The target is a DUF4332 domain-containing protein from a Candidatus Lokiarchaeota archaeon, possibly just one domain of it: MEIIKYLGDLLAEKLDIKPAAARGLLKLGIMDRFGPFKVLNQLNFNDYKEVIQHEVKNRLELLEISNIEAIIEWLINSLVENQSIITLGEV

The starting binder is a nanobody, numbered sequentially along its chain: QVQLVESGGGLVQTGGSLRLSCAASGRTFDIRYMGWFRQAPGKEREFVSSISSNGVVTFYANSVKGRFTISRDNAKNTVYLQMNSLKAEDTAVYYCAAVSDPDLPIRREEQYDYWGQGTQVTVSS

Predicted complex (target, then binder):
Amino acid sequence: MEIIKYLGDLLAEKLDIKPAAARGLLKLGIMDRFGPFKVLNQLNFNDYKEVIQHEVKNRLELLEISNIEAIIEWLINSLVENQSIITLGEV
Amino acid sequence: QVQLVESGGGLVQTGGSLRLSCAASGRTFDIRYMGWFRQAPGKEREFVSSISSNGVVTFYANSVKGRFTISRDNAKNTVYLQMNSLKAEDTAVYYCAAVSDPDLPIRREEQYDYWGQGTQVTVSS
């Protein structure tokens, strides 16, 4: 759950929307990839990277948002740069 | 309260260009998206384009995509709509609008809290 909050806050900042709405978009991307019954705390870093690169990207495309590639790249870079902080919070 | 003032409308020939401006004043701190709607005579007001306050996200109606470009200058609290390759169908009153609490996508008229008075754009053939 800490990863979803972290990514949701970053996405909300870039999209200029409420954090709850951005977390909802991320959860929809997770559901698109793993289905509606996947337990979220079982996702690893690679799962989140794949969801961002594919399912979240697809959702942004359906919303016709501009600059999607830059947003996705920034989000991935932020996740990787802070991986140690997030992993410590998960332990 | 927020006031929106449009400018830059006028008469232009088919294929020509215009640039609309929308200056925001008042309590603009809370504005998260600004955009443009238009209303042709006898028609409902329709979405044209919108842009986030940080400038990262834009939306366009399919009818204007590739021809219109939205941008902003946050130092001036001003949003611009560059309209190229204008067609007779683009003739309308253009309204600037703003929202402080957006839900994506930012296309529906009822999402917008603040509205300008409108500026006329007329495209002659």
């Amino acid at each position: 759950m800490e990863i979803i909050k972290y990514l949701g806050d970053l996405l909300a900042e870039k999209l200029d929307i409420k954090p709850a709405a951005a977390r909802g978009l991320l959860k929809l991307g997770i559901m698109d990839r793993f289905g509606p019954f996947k337990v979220l705390n079982q996702l690893n870093f690679n799962d989140y990277k794949e969801v961002i690169q594919h399912e979240v990207k697809n959702r942004l495309e359906l919303l016709e948002i501009s600059n999607i590639e830059a947003i996705i790249e920034w989000l991935i870079n932020s996740l990787v740069e802070n991986q140690s902080i997030i992993t410590l919070g998960e332990v | 309260q927020v006031q929106l003032v449009e400018s830059g409308g006028g008469l232009v020939q088919t294929g020509g260009s215009l640039r609309l401006s929308c200056a925001a004043s008042g309590r603009t701190f809370d504005i998260r998206y600004m955009g443009w709607f238009r209303q042709a005579p006898g028609k409902e007001r329709e979405f044209v384009s919108s842009i986030s306050s940080n400038g990262v996200v834009t939306f366009y109606a399919n009818s204007v995509k590739g021809r219109f470009t939205i941008s902003r200058d946050n130092a001036k609290n001003t949003v611009y709509l560059q309209m190229n390759s204008l067609k007779a169908e683009d003739t309308a009153v253009y309204y600037c609008a703003a929202v402080s609490d957006p839900d994506l996508p930012i296309r529906r008229e009822e999402q917008y809290d603040y509205w300008g008075q409108g500026t006329q754009v007329t495209v002659s053939s």

The site joins two stretches of the target. One runs from helical Glu13, Lys14 and Leu15 through loop residues Asp16, Ile17 and Lys18 to Ala21. The other runs from helical Leu63 through the Glu64–Asn67 loop to Ile71. The nanobody meets them with its binding loops, CDR1, CDR2 and CDR3. All structures and outcomes here are computed predictions, untested by experiment. Each round makes one swap in the binder and is judged against the best design so far.

Phe59→His, in CDR2, is predicted to be harmful. The phenylalanine rests against the target's Glu64 and Ile65, whereas the histidine variant cannot be placed reliably. A more polar ring may be a poor partner for the isoleucine.

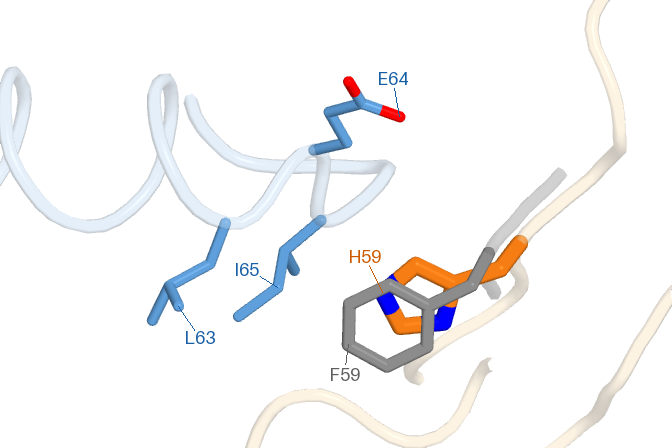
Phe59→His beside target Leu63, Glu64 and Ile65, with the old side chain gray, the new one orange and the target's residues blue. The close-ups each come from a single predicted structure, whose polar contacts are dashed; the text follows the consensus of the predictions, so the two can differ.

Tyr33→Leu, in CDR1, is expected to give a weaker binder. The tyrosine hydrogen-bonds to the backbone of target Leu15 and lies against Asp16. Leucine has neither the hydroxyl nor the reach, which may be why the binder's placement becomes uncertain.

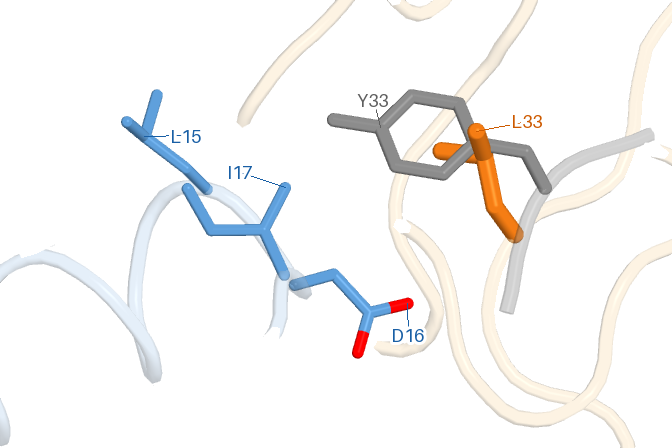
Tyr33→Leu near target Leu15, Asp16 and Ile17.

Val56→Glu, in CDR2, scores about the same, so valine stays. The backbone hydrogen bond to target Asn67 survives, while contact with Ile71 gives way to a salt bridge with Lys14. Nearby, binder Tyr60 gains contact with target Ser66 and binder Thr58 loses a hydrogen bond to it. The gains and losses appear to cancel.

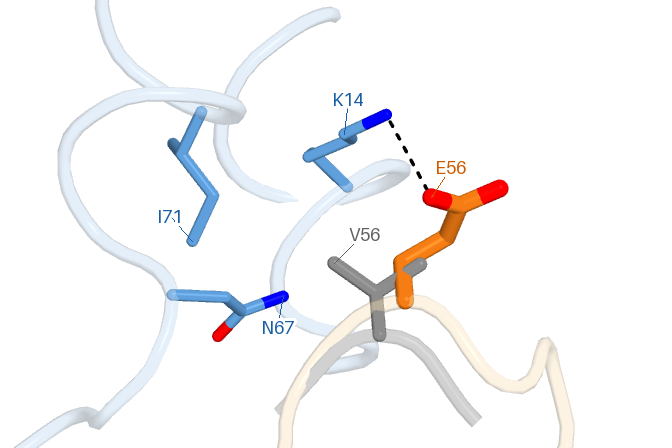
Val56→Glu with target Lys14, Asn67 and Ile71.

Ser52→Val, also in CDR2, is predicted to diminish binding. The serine only grazes target Asp16, yet valine leaves no convincing complex. A branched, nonpolar group may crowd the aspartate.

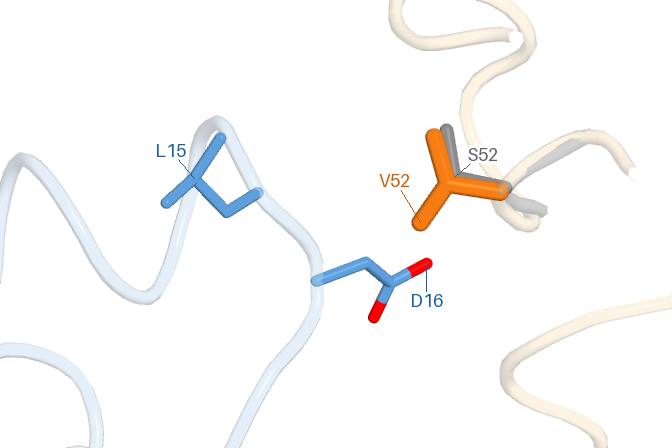
Ser52→Val, overlaid on the earlier design's pose, near target Leu15 and Asp16.

Pro102→Leu, in CDR3, is inferior by the score. Proline just brushes the target's Asp16 and Ile17, and the leucine variant has no dependable pose. Proline's ring restricts the backbone, so its value may lie in shaping the loop.

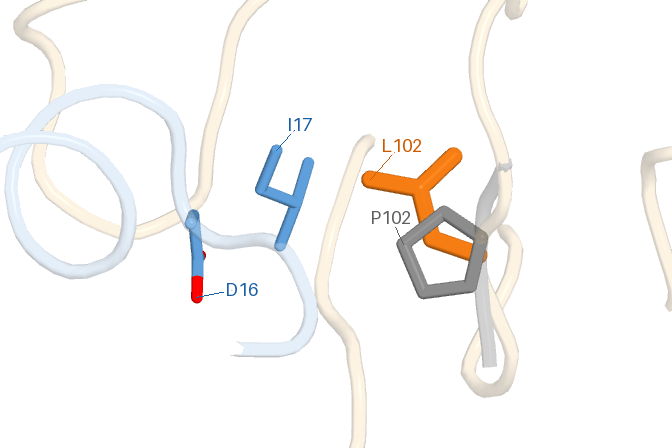
Pro102→Leu beside target Asp16 and Ile17.

Asp101→Glu, in CDR3, is predicted to be harmless but no improvement, and is not kept. Either acid lies against target Lys18 and forms a salt bridge with it, the flexible lysine presumably accommodating the extra length. The binder's framework Lys65 also pairs with target Glu64, without evident benefit.

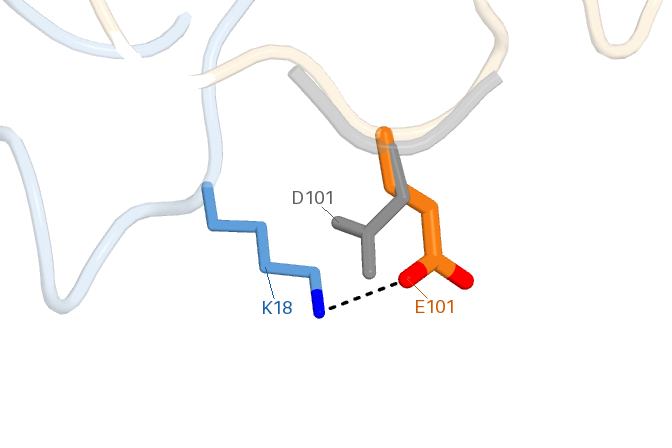
Asp101→Glu with target Lys18.

With Arg32→Leu, in CDR1, the nanobody is expected to be a weaker binder. Arginine lies along target Asp16 and forms a salt bridge with it. Leucine cannot complement that charge, a likely reason why no trustworthy pose emerges.

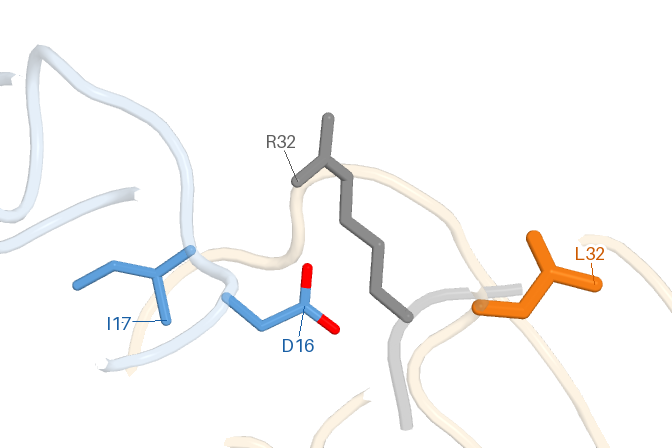
Arg32→Leu near target Asp16 and Ile17.

Arg108→Ser, in CDR3, leaves predicted binding essentially unchanged and is set aside. Neither residue touches the target consistently, so this arginine seems dispensable. Binder Leu104 loses contact with target Leu15 at no apparent cost.

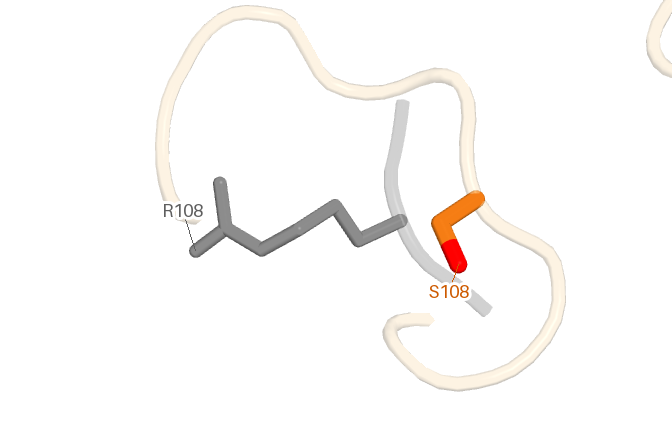
Arg108→Ser, with no target residue close enough to draw.

Ser52→Tyr is predicted to be harmful. As with valine, replacing this CDR2 serine at the edge of target Asp16 leaves the pose in doubt. Tyrosine retains a hydroxyl, so the two results together suggest a shortage of room.

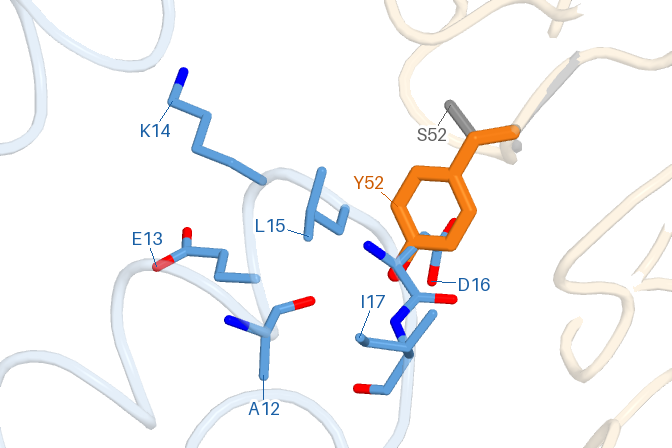
Ser52→Tyr, overlaid on the earlier design's pose, beside target Ala12 through Ile17.

Ile106→Leu, in CDR3, is predicted to boost binding and gives the new best design so far. Neither side chain has a lasting contact with the target, but the neighbors shift. Binder Asp103 gains a salt bridge with target Lys18, binder Leu104 trades target Leu15 for Ile65, and binder Pro105 leaves target Leu63. The differently branched side chain may help indirectly by reseating the loop.

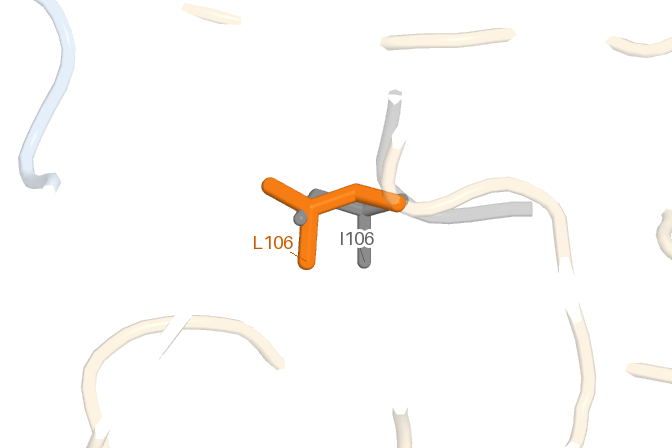
Ile106→Leu, with no target residue near enough to show.

Asn54→Ser, in CDR2, is inferior by the score. Asparagine hydrogen-bonds to the backbone of target Glu13 and Lys14, while the shorter serine bonds to Asp16 instead. The recently gained contacts of binder Asp103 and Leu104 also disappear. Hydrogen bonds are evidently not interchangeable, and the amide's hold on the helix seems the more useful.

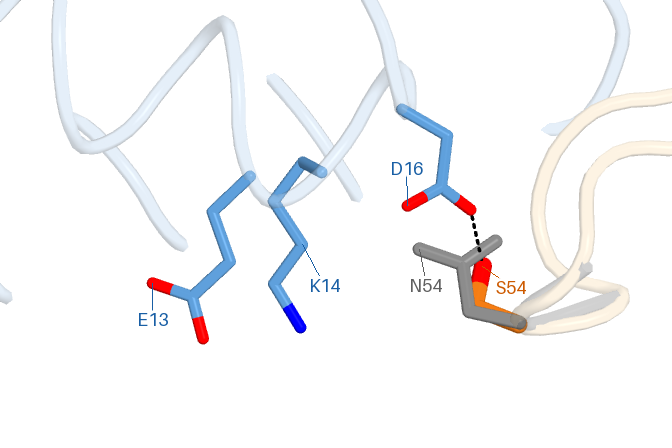
Asn54→Ser with target Glu13, Lys14 and Asp16.

Pro102→Arg is expected to make a weaker binder. The CDR3 proline now skims target Asp16, Ile17 and Lys18, and arginine yields no credible complex despite the nearby acid. Since nonpolar leucine also scores worse, proline's compactness or rigidity is probably what counts.

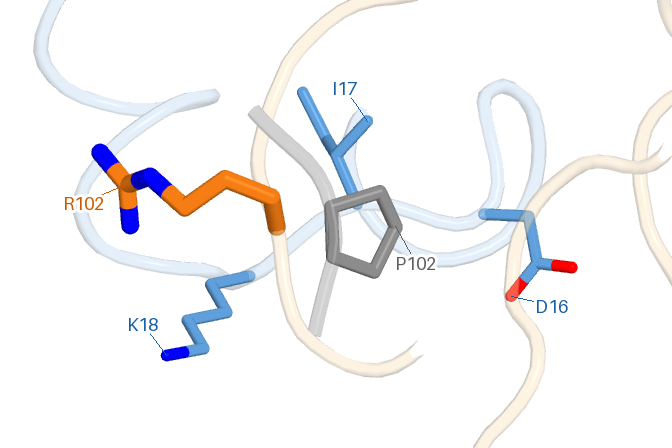
Pro102→Arg near target Asp16, Ile17 and Lys18.

Arg107→Asn, in CDR3, is predicted to diminish binding. Arginine forms a salt bridge with target Glu64, and with asparagine the model cannot settle on a placement. A short, neutral amide probably lacks both the reach and the charge for this spot.

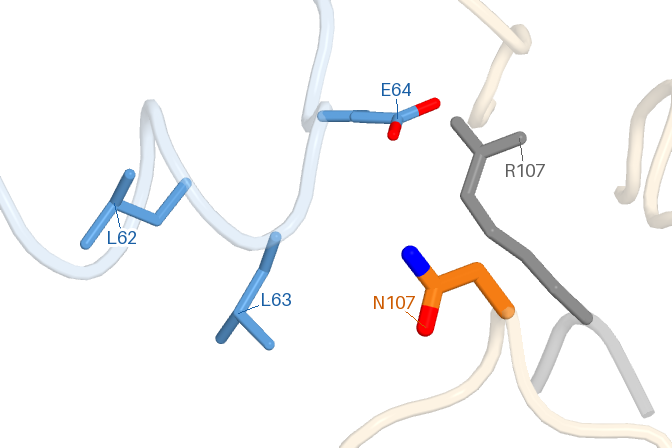
Arg107→Asn beside target Leu62, Leu63 and Glu64.

Val56→Gly is predicted to be harmful. This CDR2 valine touches target Ile71 and bonds to Asn67 through its backbone, whereas glycine gives no clear pose. Glutamate is tolerated without the Ile71 contact, so the trouble may be a looser backbone or the absence of any side chain.

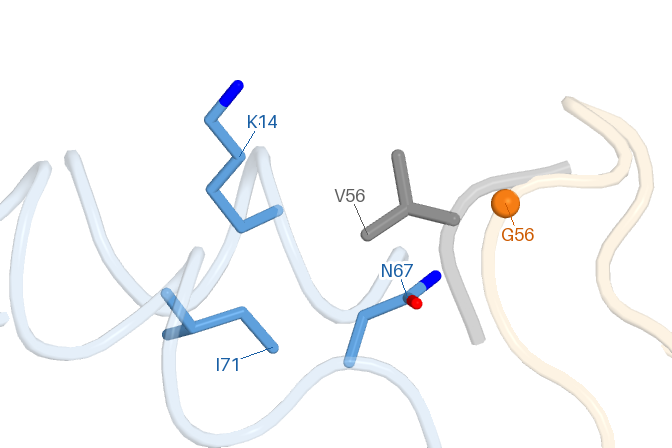
Val56→Gly with target Lys14, Asn67 and Ile71.

Gly55→Glu, in CDR2, is far superior by the score and joins Leu106 in the best design so far. Neither residue makes a persistent target contact. Binder Thr58 even loses its backbone-to-backbone hydrogen bond with target Ser66, and binder Asp103 its salt bridge with target Lys18. The contacts do not explain this gain, though replacing glycine might steady the loop.

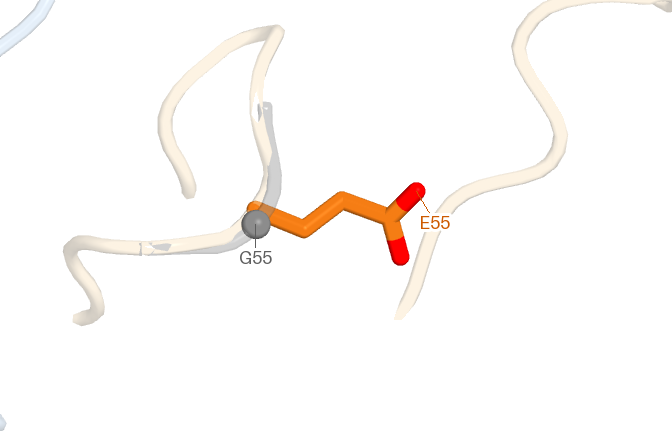
Gly55→Glu, with no target residue within drawing range.

Val57→Ala, in CDR2, is expected to give a much weaker binder. Valine nestles against target Leu15 and Ile65, linking the two stretches of the site. Alanine probably leaves a gap between these hydrophobic residues, and the pose becomes unreliable.

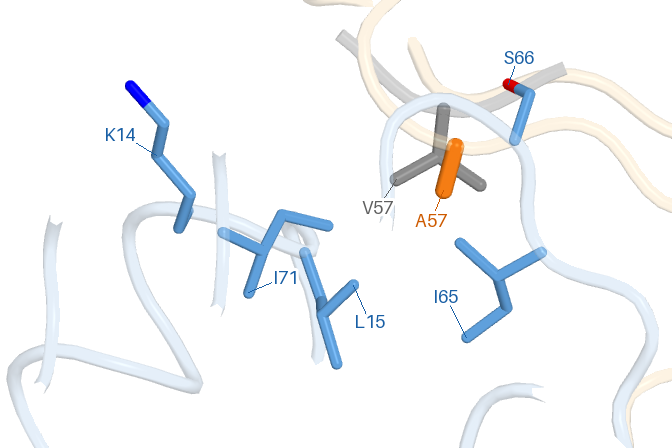
Val57→Ala among target Lys14, Leu15, Ile65, Ser66 and Ile71.

Phe59→Ile, in CDR2, is predicted to be helpful and is kept. By now phenylalanine touches only Ile65 on the target, and isoleucine preserves that contact. Binder Thr58 regains its backbone-to-backbone bond with target Ser66, while binder Asp101 loses its salt bridge with target Lys18. Together with the histidine result, this suggests that the position needs hydrophobicity more than a ring.

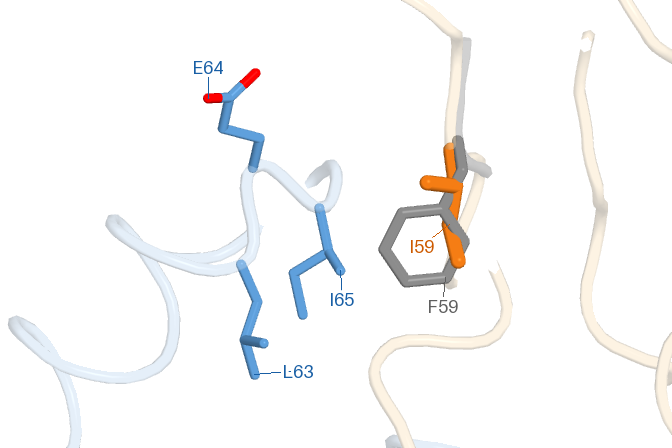
Phe59→Ile beside target Leu63, Glu64 and Ile65.

The best design overall carries Ile106→Leu, Gly55→Glu and Phe59→Ile, scores far above the start and has a confidently predicted interface: QVQLVESGGGLVQTGGSLRLSCAASGRTFDIRYMGWFRQAPGKEREFVSSISSNEVVTIYANSVKGRFTISRDNAKNTVYLQMNSLKAEDTAVYYCAAVSDPDLPLRREEQYDYWGQGTQVTVSS

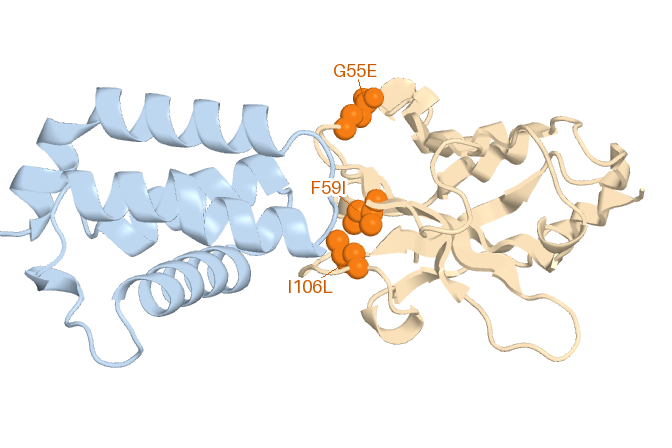
The final complex, with the target pale blue, the binder pale orange and the side chains that differ from the start as orange spheres.

Against this target, the predictions favor a polar grip around Asp16 and the helix before it. On the binder, that means a positive Arg32, a long hydrogen-bonding Tyr33, an amide at position 54 and a small Ser52, with Ser53 also bonding to the aspartate. Beside this grip they favor hydrophobic cover for the target's Leu15, Ile17, Leu63 and Ile65, supplied by the binder's Val57, Ile59 and Leu104. Binder residues 56 and 58 hold the target's Ser66–Asn67 segment largely through backbone hydrogen bonds, and position 56 accepts valine or glutamate.

In CDR3, the predictions favor proline at 102, whose backbone ends up bonded to that of target Lys18, and arginine at 107. That arginine finally bonds to the backbone of target Leu63, while binder Lys65 pairs with target Glu64. Either acid serves at binder position 101, and salt bridges to target Lys18 appear optional. Glu55 and Leu106 are favored without steady contacts of their own, so loop positions beside the interface deserve attention too.

The changes the predictions discourage in the binder are added bulk at 52, shorter side chains at 54 or 57, glycine at 56, histidine at 59, and loss of Arg32, Tyr33, Pro102 or Arg107.